Engineer: What surface of the target does this binder cover?

Analyst: The target is a NIF system FeS cluster assembly NifU C-terminal domain-containing protein, possibly just one domain of it. The minibinder covers a mostly helical surface, lying along a helix near the target's N terminus and reaching across to helices near its C terminus. Every structure and outcome here is computed, with no measured affinity behind it.

Engineer: Here is the target sequence: MDVDMEESEGQRPNDDLEDKYRSQIEEIVRSEANRILEEKLDPLEVSRLNTLSLVSLFESDDPILIPALMARLGPVRAALESHGGSLVIARGEIELRNNGTPSLSLVIGLDGACISCGAAPGTLKGIQDDLLSDEEVDSIRFDSSMLEWFDDIQREFILKFGGVTFA

And here is the starting binder: NKKKLKKLMKKFIKQLMKRKDPELKKFFRKLLKKNGFIESIDDISDDELEEKLEILIDRIIDNKHYGFVIIFIQL

Computed backbone of the complex, before any changes:
Amino acid sequence: MDVDMEESEGQRPNDDLEDKYRSQIEEIVRSEANRILEEKLDPLEVSRLNTLSLVSLFESDDPILIPALMARLGPVRAALESHGGSLVIARGEIELRNNGTPSLSLVIGLDGACISCGAAPGTLKGIQDDLLSDEEVDSIRFDSSMLEWFDDIQREFILKFGGVTFA
Amino acid sequence: NKKKLKKLMKKFIKQLMKRKDPELKKFFRKLLKKNGFIESIDDISDDELEEKLEILIDRIIDNKHYGFVIIFIQL
């Protein structure tokens, strides 16, 4: 009935199924990550940290900046918590946007315990995306010194598939 | 949720293998070698590659290594 006309199949059916499975996997990972984080984190403290201005914390050199950045992370935080990892700031700057509001640009890294684990390159895109969702954050780049700690497989992944920028 | 995630990951890997992407398959072989499943990247067929990736996926999910799951779905 419909068999012989599948010349338009090409890569479309495969791409559709691939994207469907990717989305379903992302949803499960998000659900499992949220479950893990609910057990490890105080939701009142995470909520409070999310109300803080990252620009203000950076300007005042407040050590709460790191917890506040971590509080913006979604499912990727569960991966960091599983390895005892956290963010570090290599450097940052604040600039005024055209509308006069301040913006924060950061070069960040992972602490040494997390950067040595095999999964660390897979977390970078998620970290970038989650931090960029904050209105005050203009750019997120990763400290290029991290590349020295990656083995050849990790480096190949991040350079070909990672979707992030090093500085 | 582990069972469902394992099934979806295996279906996802099957779709990735259909891409006919030599660079992706080479990356998978390197990953298996790093994890001790093979001694040389040329040791196994594409069918064996897919089979061993499914075993690696089971191990990743059993150990709650969600960072590795994220690596796979970014490919």

Take L to D at position 8 of the binder. Is that mutant predicted to be an improvement or a regression?

Analyst: A large predicted regression, so the starting design remains the parent, the best so far. L8, in binder helix 1, rests against target Q24 and I25. D8 keeps only I25, and the pose shifts. A charged carboxylate is probably costly against this hydrophobic patch.

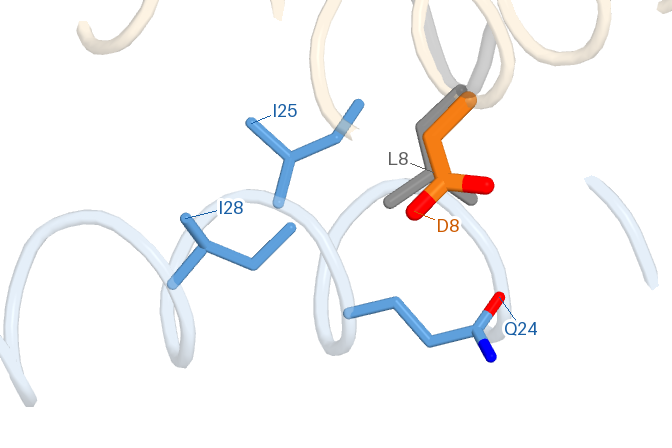
L to D at position 8 near target Q24, I25 and I28, with the old binder laid onto the new pose, the old side chain gray, the new one orange and target residues blue. The close-ups each come from a single predicted structure, whose polar contacts are dashed; some don't hold up in repeat predictions, and the text doesn't count them.

Engineer: Do L to R at position 16 and L to M at position 75 together compromise binding?

Analyst: Yes, the prediction is worse, and both are dropped. In helix 1, R16 replaces leucine's packing against target E18 with a salt bridge, but lies near the like-charged target R22. At the binder's tail, L75 touches target F157 and F161, whereas M75 keeps only F157. Either repulsion or lost packing could be responsible.

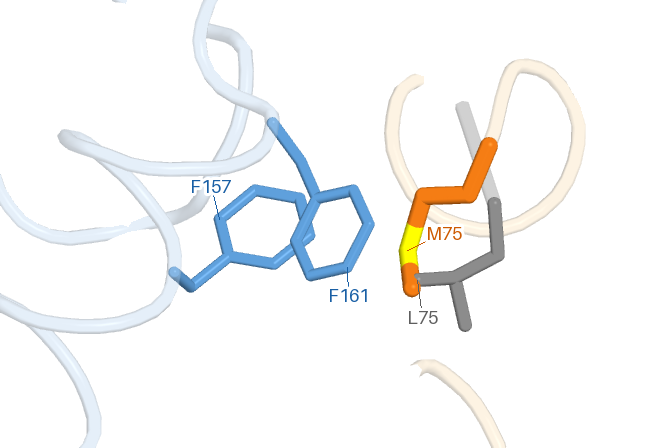
L to M at position 75, with target F157 and F161.

Engineer: What happens to binding with F to V at position 68?

Analyst: It is predicted to go down, so the parent stays. F68, in helix 4, covers target G118 and A119, while V68 reaches only A119. Such small target residues leave a surface that a broad ring probably covers better than a short branch.

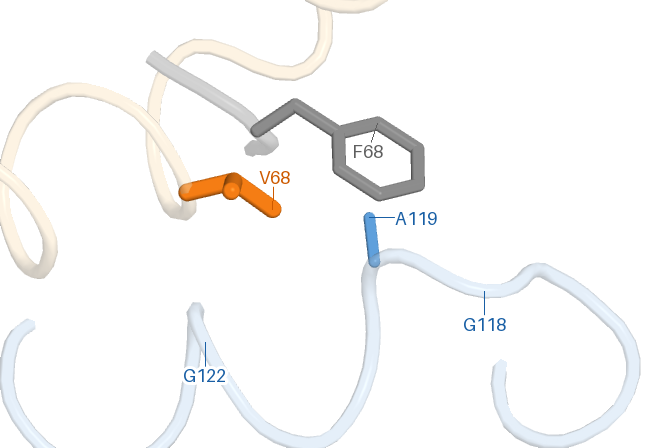
F to V at position 68, with target G118, A119 and G122.

Engineer: Consider F to Y at position 12, Q to E at position 15, Y to L at position 66 and I to M at position 71. Does the set raise, lower or preserve binding?

Analyst: It raises predicted binding, and all four enter the new parent. In helix 1, Y12 keeps the ring's contacts with target E18, Y21, R22 and I25 and adds a hydrogen bond to R22. E15 still lies against target L17, E18 and Y21, though without the backbone hydrogen bond to N14. In helix 4, L66 trades target E32 for the nonpolar V29 and A33, and M71 retains target G122 and F157. The added hydrogen bond and nonpolar packing may help, but no single substitution can take the credit.

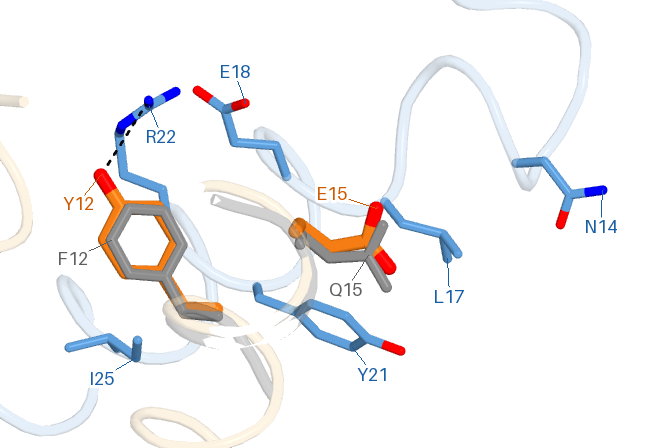
F to Y at position 12 and Q to E at position 15, with target N14, L17, E18, Y21, R22 and I25.

Engineer: Would I to F at position 70 be a step backward?

Analyst: No, a predicted step forward, and this mutant becomes the parent. In helix 4, I70 leans on target V29, while F70 also reaches P75, V76 and G122. The larger ring appears to fill a hydrophobic hollow, outweighing the contacts lost between binder L66 and target V29 and between binder M71 and target G122.

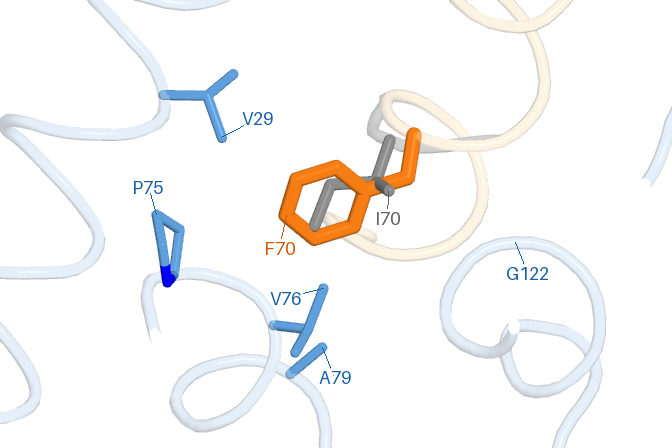
I to F at position 70, with target V29, P75, V76, A79 and G122.

Engineer: Is F to H at position 27 with F to L at position 70 an improvement or a regression?

Analyst: A predicted regression, so neither is kept. F27, in helix 2, sits against target I153, E156 and F157. H27 keeps I153 and F157, adds F161 and hydrogen bonds to E156, but brings a polar ring into a largely nonpolar patch. L70 only grazes target V29 and G122, giving up P75 and V76. Emptying that hollow is a plausible cause, though histidine may contribute.

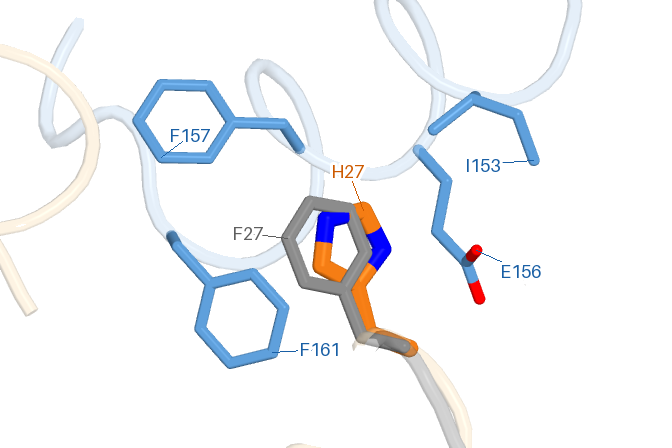
F to H at position 27, with target I153, E156, F157 and F161.

Engineer: Do E to D at position 15, L to D at position 24, K to I at position 30 and F to Q at position 68 compromise binding?

Analyst: Yes, severely in the prediction, and the parent stays. Binder D15 loses target Y21 and, despite a hydrogen bond to E18's backbone, sits near that residue's negative charge. In helix 2, D24 brushes target F161 as leucine does, while I30 keeps target I153 but forfeits the salt bridge to E156. Q68 loses target G118 and A119, and binder F27 slips off target I153 and E156. The damage could come from several places.

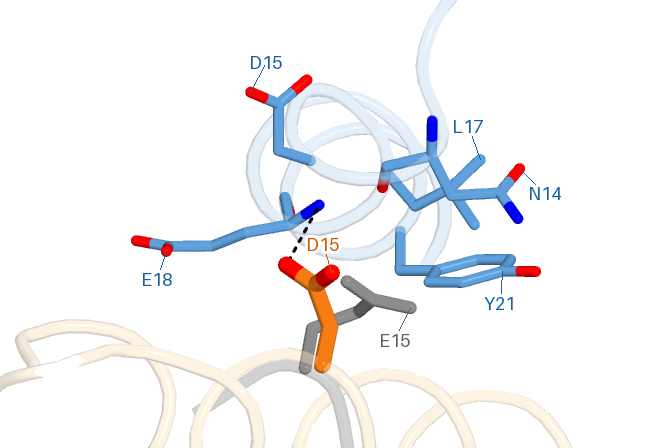
E to D at position 15 of the binder, with target N14, D15, L17, E18 and Y21.

Engineer: What happens to binding with F to I at position 70 and M to I at position 71?

Analyst: It is predicted to fall sharply, so both reversions are discarded. I70 has only glancing contact with target V29 and G122, and none with P75 or V76. I71 keeps target F157 and adds A119 and G122, evidently without compensating. This fits the earlier gain from F70 alone, although position 71 may share the blame.

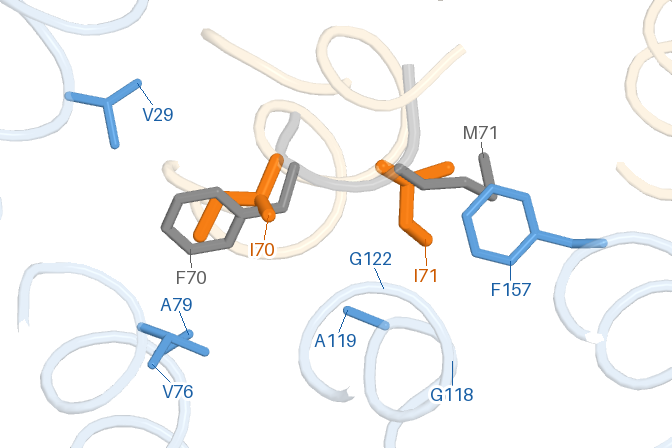
F to I at position 70 and M to I at position 71, with target V29, V76, A79, G118, A119, G122 and F157.

Engineer: Consider K to R at position 4. Does it raise, lower or preserve binding?

Analyst: It preserves predicted binding, and the parent keeps K4. Near the start of helix 1, both long, positive side chains lie against target I28, so they seem interchangeable.

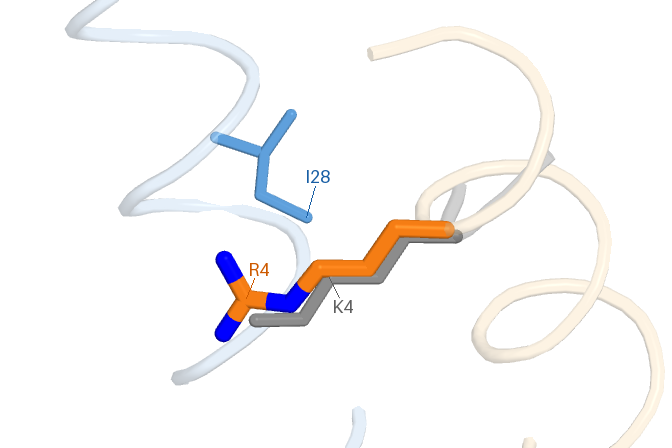
K to R at position 4, with target I28.

Engineer: Would E to T at position 23 be a step backward?

Analyst: No, the prediction is more like standing still, and E23 stays. In helix 2, it forms a salt bridge with target K160 but sits near the like-charged E156. T23 loses both interactions and just skims target K160 and F161. The lost attraction and repulsion may cancel, or neither may matter much.

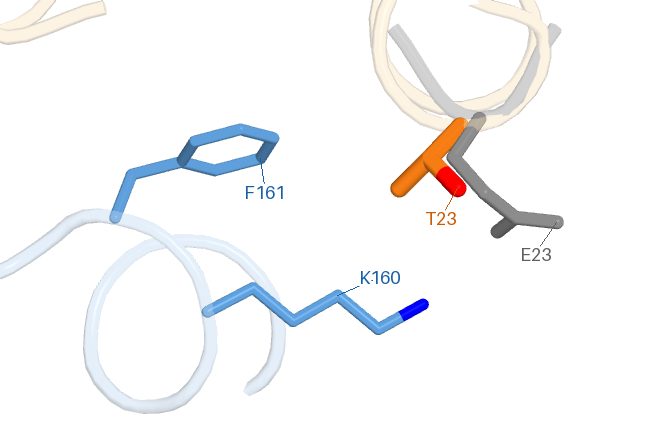
E to T at position 23, with target K160 and F161.

Engineer: Is K to N at position 20 an improvement or a regression?

Analyst: Neither; it is predicted to perform on par and is not adopted. K20, in the loop after helix 1, hardly reaches target Q11, and N20 makes no lasting contact. There seems little to lose here.

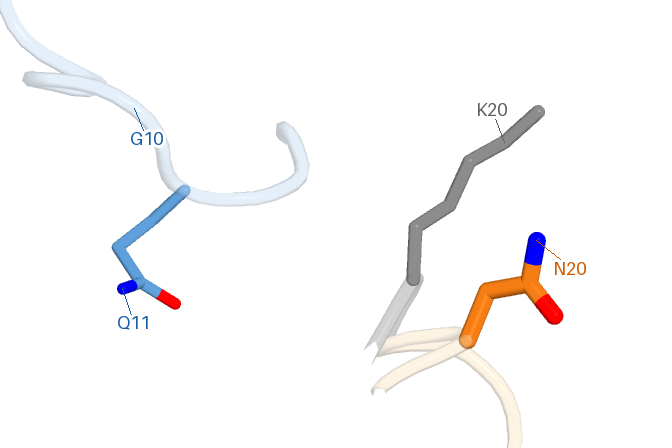
K to N at position 20, with target G10 and Q11.

Engineer: Does F to Y at position 27 compromise binding?

Analyst: No, it matches the parent in the prediction, and F27 is retained. Y27 keeps target I153, E156 and F157 and adds F161. The shared aromatic ring probably does the work, with no evident benefit from the hydroxyl.

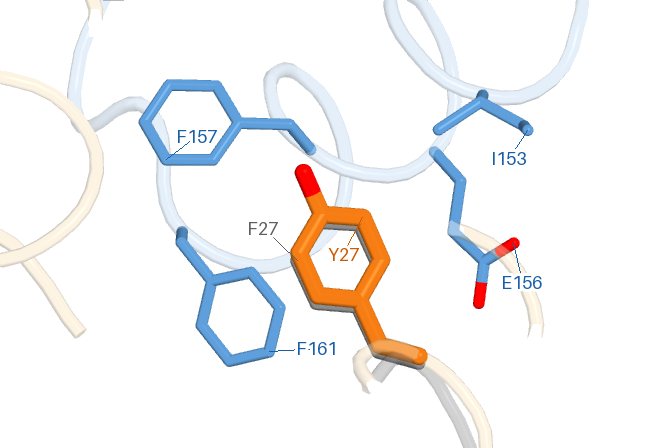
F to Y at position 27, with target I153, E156, F157 and F161.

Engineer: What happens with L to G at position 5, K to R at position 11, K to Y at position 20 and E to D at position 23?

Analyst: Predicted binding stays put, and so does the parent. In helix 1, G5 gives up leucine's packing against target I25 and I28, leaving a faint touch on I28, while R11 keeps target Y21. Y20 finds no stable partner. D23 preserves the salt bridge to target K160 without the close approach to E156. The contacts don't explain why losing L5 is tolerated, and offsetting effects are possible.

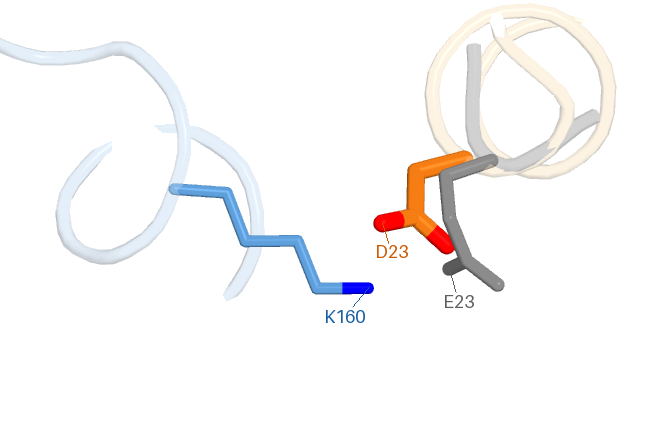
E to D at position 23, with target K160.

Engineer: Consider V to I at position 69 and I to L at position 73. Does the pair raise, lower or preserve binding?

Analyst: It raises predicted binding, and both are carried forward. In helix 4, I69 is as lightly engaged with target I25 and V29 as valine is. L73 keeps the backbone hydrogen bond to target R22 and the contact with I25, but now packs against R22 in place of E26. Leucine may fit better, and it generally favors a helix more than isoleucine does, but the two substitutions cannot be separated.

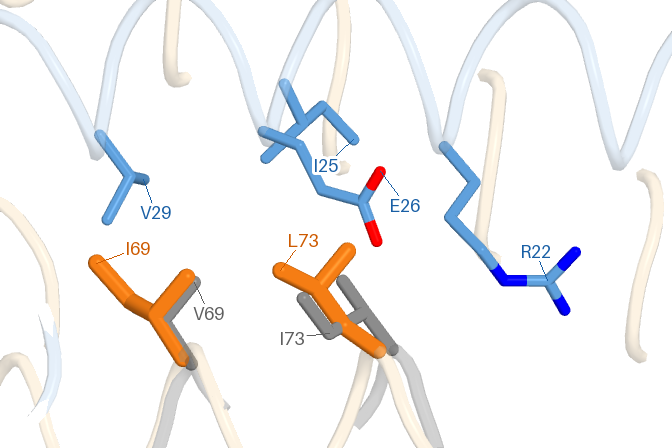
I to L at position 73 and V to I at position 69, with target R22, I25, E26 and V29.

Engineer: Would L to V at position 31 with M to R at position 71 be a step backward?

Analyst: Yes, predicted binding worsens, and neither is kept. In helix 2, V31 only brushes target I153, as leucine does. R71 keeps target F157 and adds G122, so lost contacts don't explain the decline. A charge may be unwelcome beside that ring, or valine may support the binder's helix less well.

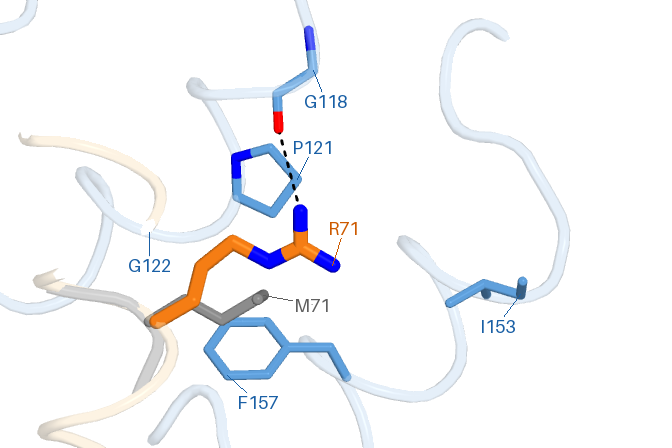
M to R at position 71, with target G118, P121, G122, I153 and F157.

Engineer: Is Y to R at position 12, L to F at position 31, K to P at position 34 and F to R at position 68 an improvement or a regression?

Analyst: A large predicted regression, leaving the parent in place. The mutant has no reliable placement on the target, so its contacts cannot be read. It replaces the ring that spans target E18, Y21, R22 and I25 and the one over G118 and A119. It also removes binder K34, which pairs with target D151 and touches I153, and enlarges position 31 beside I153. Losing both rings could be costly, and proline may disrupt helix 2.

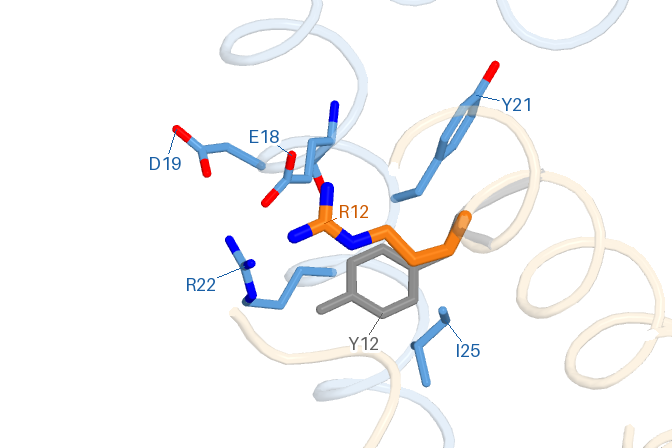
Y to R at position 12, with the mutant laid onto the earlier design's pose and target E18, D19, Y21, R22 and I25 drawn.

Engineer: Does K to V at position 33 compromise binding?

Analyst: No, it is predicted to match the parent, which keeps K33. Neither side chain at this helix 2 position engages the target consistently, which probably explains the indifference.

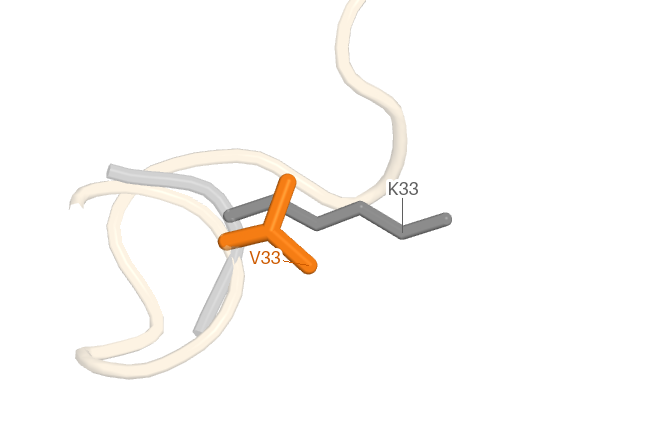
K to V at position 33, with no target residue close enough to be drawn.

Engineer: Which design is best overall?

Analyst: The current parent, which carries Y12, E15, L66, I69, F70, M71 and L73. It is predicted to bind far better than the starting design, with a confidently modelled interface.

Its sequence is: NKKKLKKLMKKYIKELMKRKDPELKKFFRKLLKKNGFIESIDDISDDELEEKLEILIDRIIDNKHLGFIFMFLQL

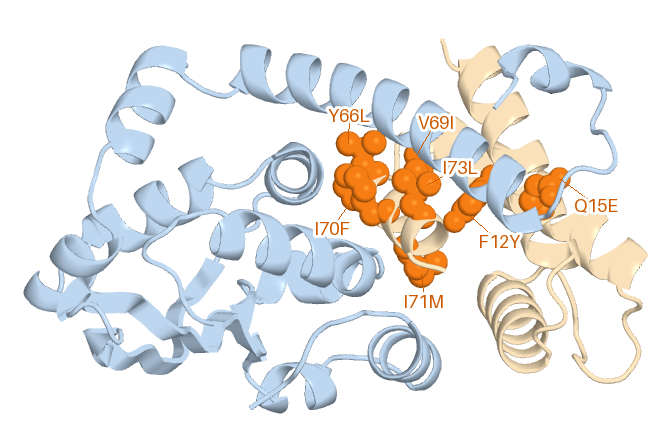
The whole final complex, with the target pale blue, the binder pale orange and side chains that differ from the start as orange spheres.

Engineer: So what does this target want from a binder?

Analyst: The predictions favor hydrophobic coverage, most clearly from single substitutions: leucine at binder position 8 against target Q24 and I25, phenylalanine at 68 over G118 and A119, and phenylalanine at 70 among V29, P75, V76, A79 and G122. At 27, phenylalanine and tyrosine serve equally against target I153 and F157.

With support only from combined substitutions, they favor binder Y12 and L73 beside target R22 and I25, M71 and L75 against target F157, and K30 and K34 paired with target E156 and D151. Binder positions 4, 20, 23 and 33 tolerate the replacements tried. The predictions argue against an acid at 8 and smaller side chains at 68 or 70, and less firmly against arginine at 12 or 71 and proline at 34.